Designing a minibinder for a sigma-70 region 2 protein

The target is an RNA polymerase sigma-70 region 2 domain-containing protein from Lachnospiraceae.

Target sequence: MEDQQIIDLFFARSEEGILRLQEQYKAYCGKIAGQILSQKEDVEEILNDTWLSVWNAIPPEKPLFLKAYCAKIVRNFAINRLKMLHAKKRAGNDFIESIDELGEDIQLSINNVEEHINEDALVAAINAFLGEQKKESRVFFIRRYFYHEEIKEIAERFNASESKVKVSLYRMRDALKKKLEKEGLL

Starting binder: LEEFLEISRRSVDEVASSPGLSPSQKRRKMLFHEGIALLALEEADGDYTEEDAERLRSVYRRRIRRL

Structure prediction before any mutation:
Amino acid sequence: MEDQQIIDLFFARSEEGILRLQEQYKAYCGKIAGQILSQKEDVEEILNDTWLSVWNAIPPEKPLFLKAYCAKIVRNFAINRLKMLHAKKRAGNDFIESIDELGEDIQLSINNVEEHINEDALVAAINAFLGEQKKESRVFFIRRYFYHEEIKEIAERFNASESKVKVSLYRMRDALKKKLEKEGLL
Amino acid sequence: LEEFLEISRRSVDEVASSPGLSPSQKRRKMLFHEGIALLALEEADGDYTEEDAERLRSVYRRRIRRL
């Protein structure tokens, strides 16, 4: 369907226009969002936000190049989502420090006689969790937290985007927290 | 192995000298780093033994005892 026919459906307030827009540009916009975001669920949410945004803007907008118009919108939504993920990464970095602080609280509530046993259990749980992860995630984590490499350096070393490294580390920290909570080590 | 020990010594010294951490917080950070270091040794392309792993572990535990 030609772009003008899609725009005409939007001006007529026909919801068929949304369907036709998706048929024409979902794959294209999905590629754009997927280049910025790594999670399929995030990409699908951004795509839905994009369709609604275009629906609400047309009318009165009359983009000359509908493909480029959608690309701008989906890119803006994806970048904003990435910024929110970066804010969660800062909270996740604070969360790693909070794991250390919660570990202090757990330590204070645990009998000192059991302290050595709990220490071995904590170390074993951390090591086992990390060993259960995908190799790429493990090596990112080791580079970050053992070798103290910056995100940019890790990304360059493994020919990955900084976004990919950031998201991987965030997911690893979140999963580690959940594992330790489940085992009663937090 | 010597590289891993050097990195680990630096890590525990940095944690130990952190002015805003209680001894309990320092202990837990060192234990966190111990778990990661053991994985890093396991992932390394080398024929590291259990004795090598125990030497690495002892860097953290010896420093923890001095907290």

All structures and outcomes here are computed, and none has been checked by experiment.

What happens when the starting binder, our first template, receives R27E in its second helix?

Prediction: The change is predicted to destabilize the complex severely. The binder's Arg27 forms a salt bridge with the target's Glu119, whereas the variant cannot be placed reliably. Bringing two negative charges together probably turns attraction into repulsion.

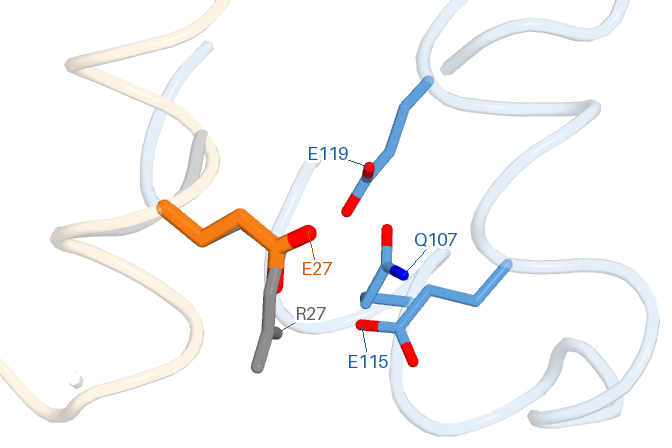
R27E on the template's pose near target Gln107, Glu115 and Glu119, with the old side chain gray, the new one orange and target residues blue. Here and below, any dashes link polar atoms that lie close in one sampled model; some don't hold up in repeat predictions, and the text doesn't count them.

How does L31N, one turn along that helix, fare?

Prediction: Predicted binding is much weaker. The binder's Leu31 rests against target Glu119, Leu122 and Val123, and with asparagine no dependable binding mode emerges. A short polar group seems a poor cover for this largely greasy patch.

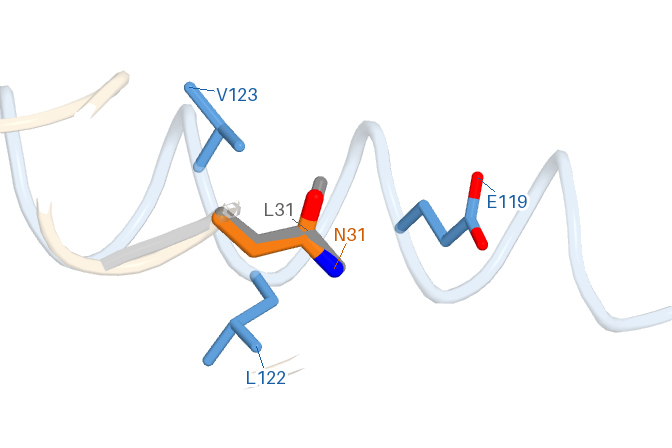
L31N on the template's pose beside target Glu119, Leu122 and Val123.

What about L31Y/Y60W, which puts larger rings in the second and third helices?

Prediction: The variant is inferior by the score. Binder Tyr31 touches target Glu119 and Val123 but misses Leu122, and Trp60 gives up the old tyrosine's faint contact with target Phe146. The binder shifts and loses its Arg27 salt bridge. The ring at 31 may fit badly, though either change could be responsible.

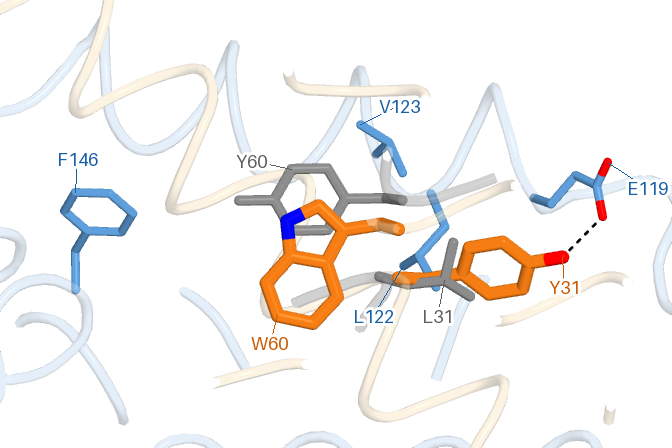
L31Y/Y60W with target Glu119, Leu122, Val123 and Phe146.

And what does L31Q do?

Prediction: Predicted affinity falls sharply. Leucine's packing against target Glu119, Leu122 and Val123 again gives way to an uncertain placement. Glutamine is longer than asparagine, so polarity looks more to blame than reach.

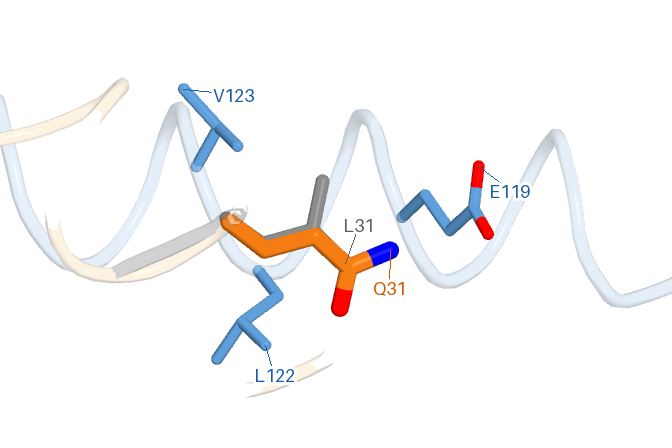
L31Q on the template's pose beside target Glu119, Leu122 and Val123.

What follows from K29L, also in the second helix?

Prediction: The change is predicted to stabilize the complex greatly. The binder's Lys29 has no lasting partner, but leucine nestles against target Leu102, Gly103 and Ile106. The binder shifts, bringing its Arg10 and Glu14 onto target Phe95, and Glu14 onto Ile96 as well. Burying this additional nonpolar surface plausibly explains the gain. This variant becomes the template.

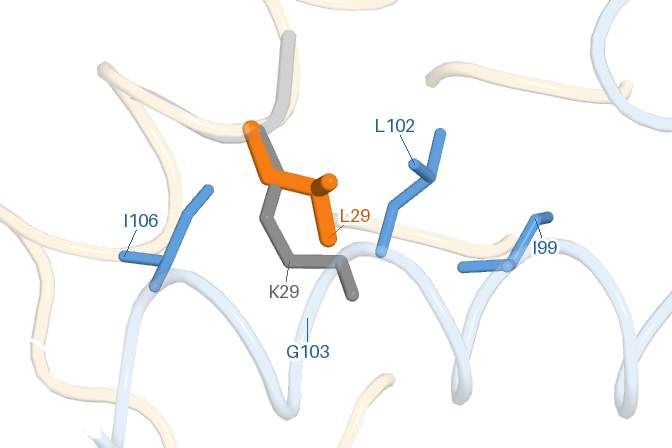
K29L, with the old binder laid onto the new pose, near target Ile99, Leu102, Gly103 and Ile106.

How does the complex respond to E42L, farther along the same helix?

Prediction: The change is predicted to be very damaging. Binder Glu42 only grazes target Asn127, and leucine finds no steady partner. The binder moves, its Glu14 leaving target Ile96 and Ile99 and its Gly20 losing a backbone hydrogen bond to Gln107. The small local contact does not explain so large an effect.

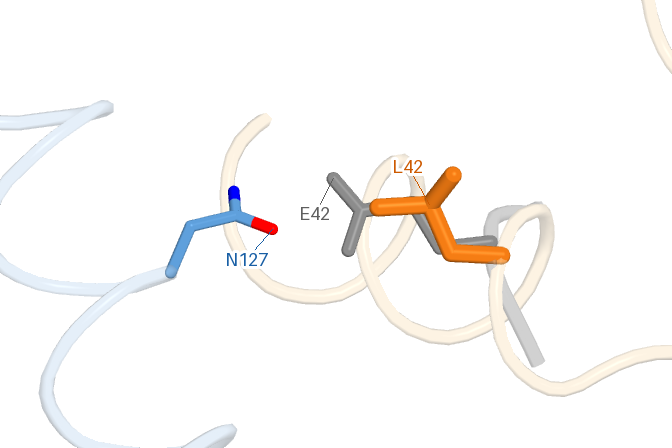
E42L beside target Asn127.

What if L21Q/L29K alters a binder loop and returns lysine to position 29?

Prediction: Predicted binding is weaker. Gln21 drops the contact that Leu21 makes with target Gln107, while Lys29 merely brushes Gln107 instead of covering Leu102, Gly103 and Ile106. This agrees with the earlier result at 29, although the loop change may contribute.

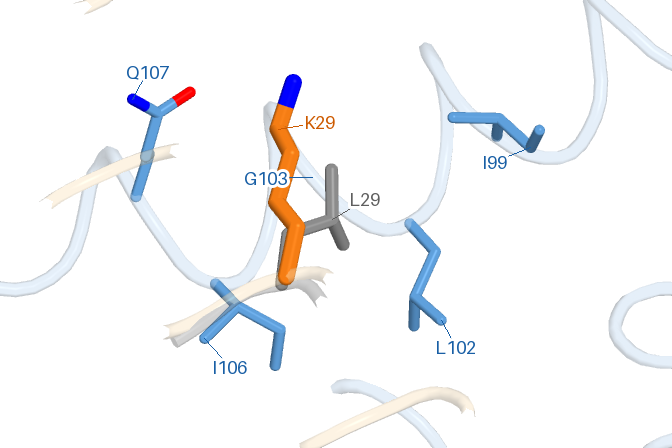
L29K with target Ile99, Leu102, Gly103, Ile106 and Gln107.

How does F4L/I7Y, in the first helix, compare?

Prediction: Predicted affinity falls. Binder Leu4 keeps phenylalanine's contact with target Phe146 and adds Tyr147. Tyr7 touches both rings, as isoleucine does, and also reaches target His86. Although binder Glu14 leaves target Ile96, the contacts offer no clear explanation, and touching more residues need not mean fitting better.

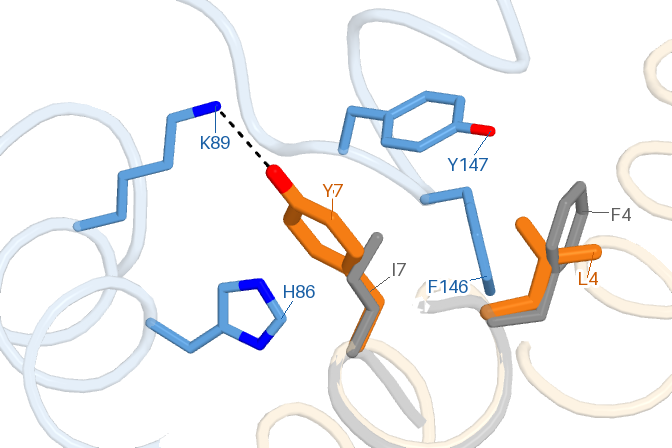
F4L/I7Y, with the old binder laid onto the new pose, near target His86, Lys89, Phe146 and Tyr147.

What comes of E42N/E43L, which removes two neighboring negative charges?

Prediction: The pair is predicted to destabilize the complex. Binder Asn42 loses the light touch on target Asn127. Leu43 lies against target Arg138 but lacks glutamate's salt bridge to it and its contact with Ile142. The cost could come from either position.

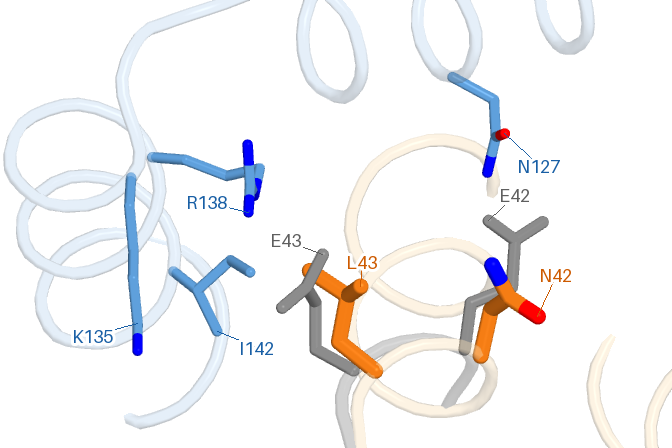
E42N/E43L with target Asn127, Lys135, Arg138 and Ile142.

What is the effect of S11T/L39Q, with one change in each of the first two helices?

Prediction: The variant is superior by the score. Binder Ser11 only skims the target, whereas threonine hydrogen-bonds to its His148. Gln39 retains leucine's contact with target Leu130, trades Ile142 for Arg138 and hydrogen-bonds to Asn127. Both polar groups find partners, which may explain the gain, but their shares cannot be separated. This variant is the new template.

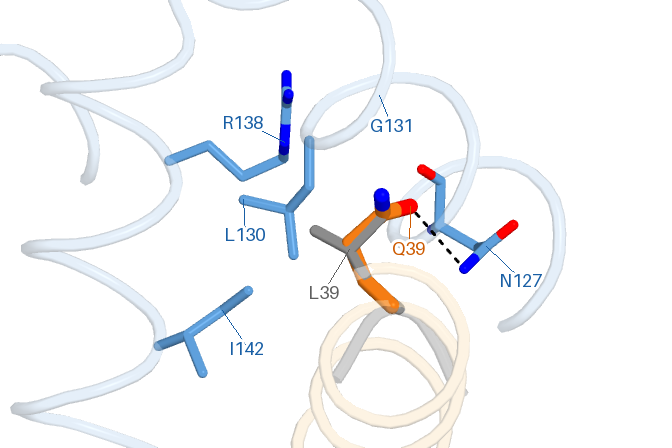
L39Q with target Asn127, Leu130, Gly131, Arg138 and Ile142.

How does this template take R10K/L31N?

Prediction: Predicted binding is far weaker. In the template, binder Arg10 leans on target Phe95, and Leu31 on Glu119, Leu122 and Val123; the variant has no trustworthy docked position. L31N alone had a similar effect earlier, so it could account for this, leaving Lys10 unjudged.

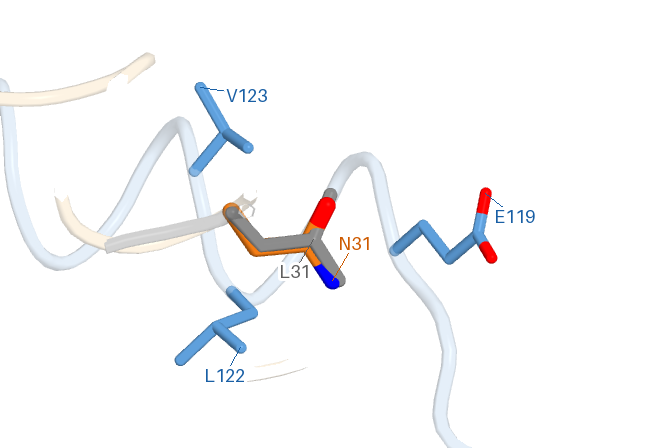
L31N on the template's pose beside target Glu119, Leu122 and Val123.

Where does E43V lead?

Prediction: The change is predicted to be tolerated, with little difference either way. Binder Glu43 forms a salt bridge with target Arg138 and touches Val139 and Ile142, while valine hardly reaches Arg138 and Ile142. The bridge thus looks dispensable, hinting that position 42 mattered in E42N/E43L. The template keeps glutamate.

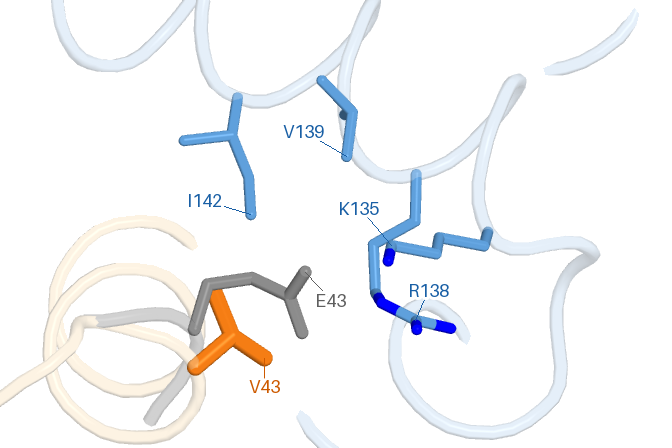
E43V with target Lys135, Arg138, Val139 and Ile142.

What does R27K do to the complex?

Prediction: Predicted affinity is essentially unchanged. Like arginine, the binder's lysine forms a salt bridge with target Glu119, and it also packs against that residue. Taken with R27E, this suggests that charge matters more than exact shape. Arg27 stays in the template.

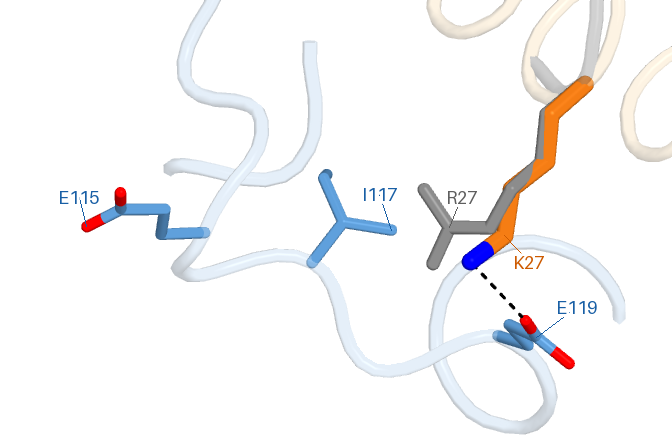
R27K with target Glu115, Ile117 and Glu119.

How does A37V/Q39Y, enlarging two residues of the second helix, turn out?

Prediction: The pair is predicted to be strongly damaging. Binder Val37 touches target Phe146 just as alanine does. Tyr39 adds contact with target Gly131 and hydrogen-bonds to Arg138 instead of Asn127. Farther away, binder Gly20 and Leu21 release target Gln107, and Gln25 releases Ile106. Added bulk at either site may disturb how the helix sits.

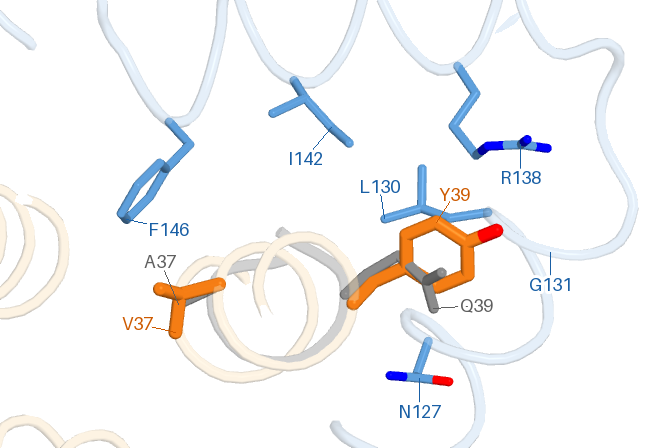
A37V/Q39Y, with the old binder laid onto the new pose, near target Asn127, Leu130, Gly131, Arg138, Ile142 and Phe146.

What happens with R28Y/L31N?

Prediction: The variant is inferior by the score. Binder Arg28 touches target Ile106, whereas tyrosine reaches Leu108, Ile110, Ile117, Leu122 and Leu186 and hydrogen-bonds to the Leu185 backbone. Asn31 hydrogen-bonds to target Glu119 and touches Val123 but loses Leu122. The drop is smaller than in the other L31N variants, so Tyr28 may partly compensate, though it is not tested alone.

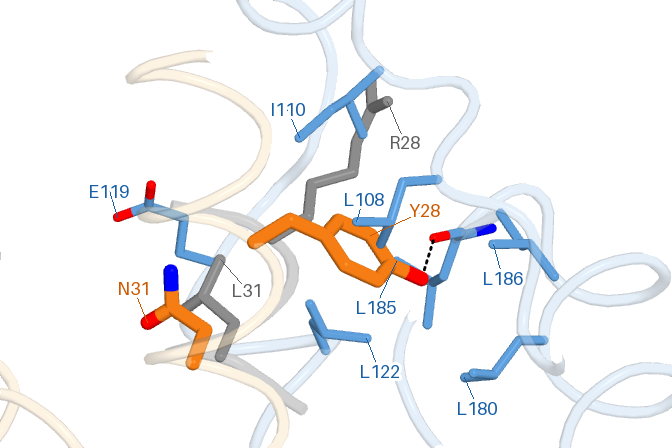
R28Y/L31N with target Leu108, Ile110, Glu119, Leu122, Leu180, Leu185 and Leu186.

The best design overall carries S11T/K29L/L39Q. Its modelled interface is confident, and its predicted binding is much stronger than the starting binder's.

Final binder: LEEFLEISRRTVDEVASSPGLSPSQKRRLMLFHEGIALQALEEADGDYTEEDAERLRSVYRRRIRRL

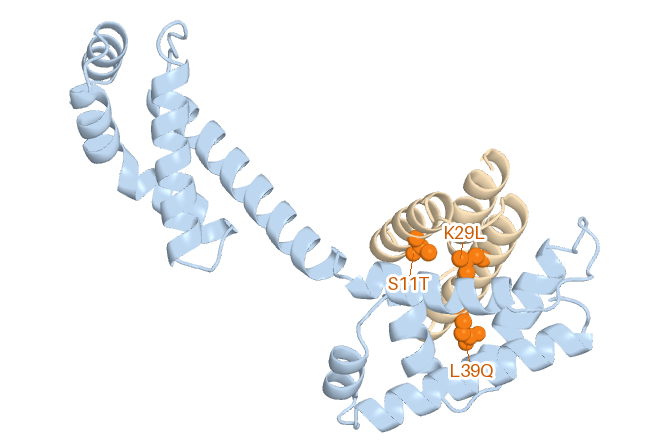
The final complex, with the target pale blue, the binder pale orange and the side chains that differ from the start as orange spheres.

The predictions favor a binder whose second helix presents leucine at 29 to target Leu102, Gly103 and Ile106, leucine at 31 to Leu122 and Val123, and arginine or lysine at 27 to Glu119. Binder Phe32 and Ile36, never varied, cover further hydrophobic surface, while Phe4, Ile7, Ala37 and Ala40 surround target Phe146. Thr11 and Gln39 are favored as a pair, hydrogen-bonding to target His148 and Asn127. Position 43 accepts glutamate or valine, but glutamate at 42 is best kept despite its scant contact.

The predictions argue against a negative charge at 27, a polar side chain at 31, lysine at 29, leucine at 42, and the paired changes F4L/I7Y and A37V/Q39Y, which touch more of the target yet are expected to bind more weakly.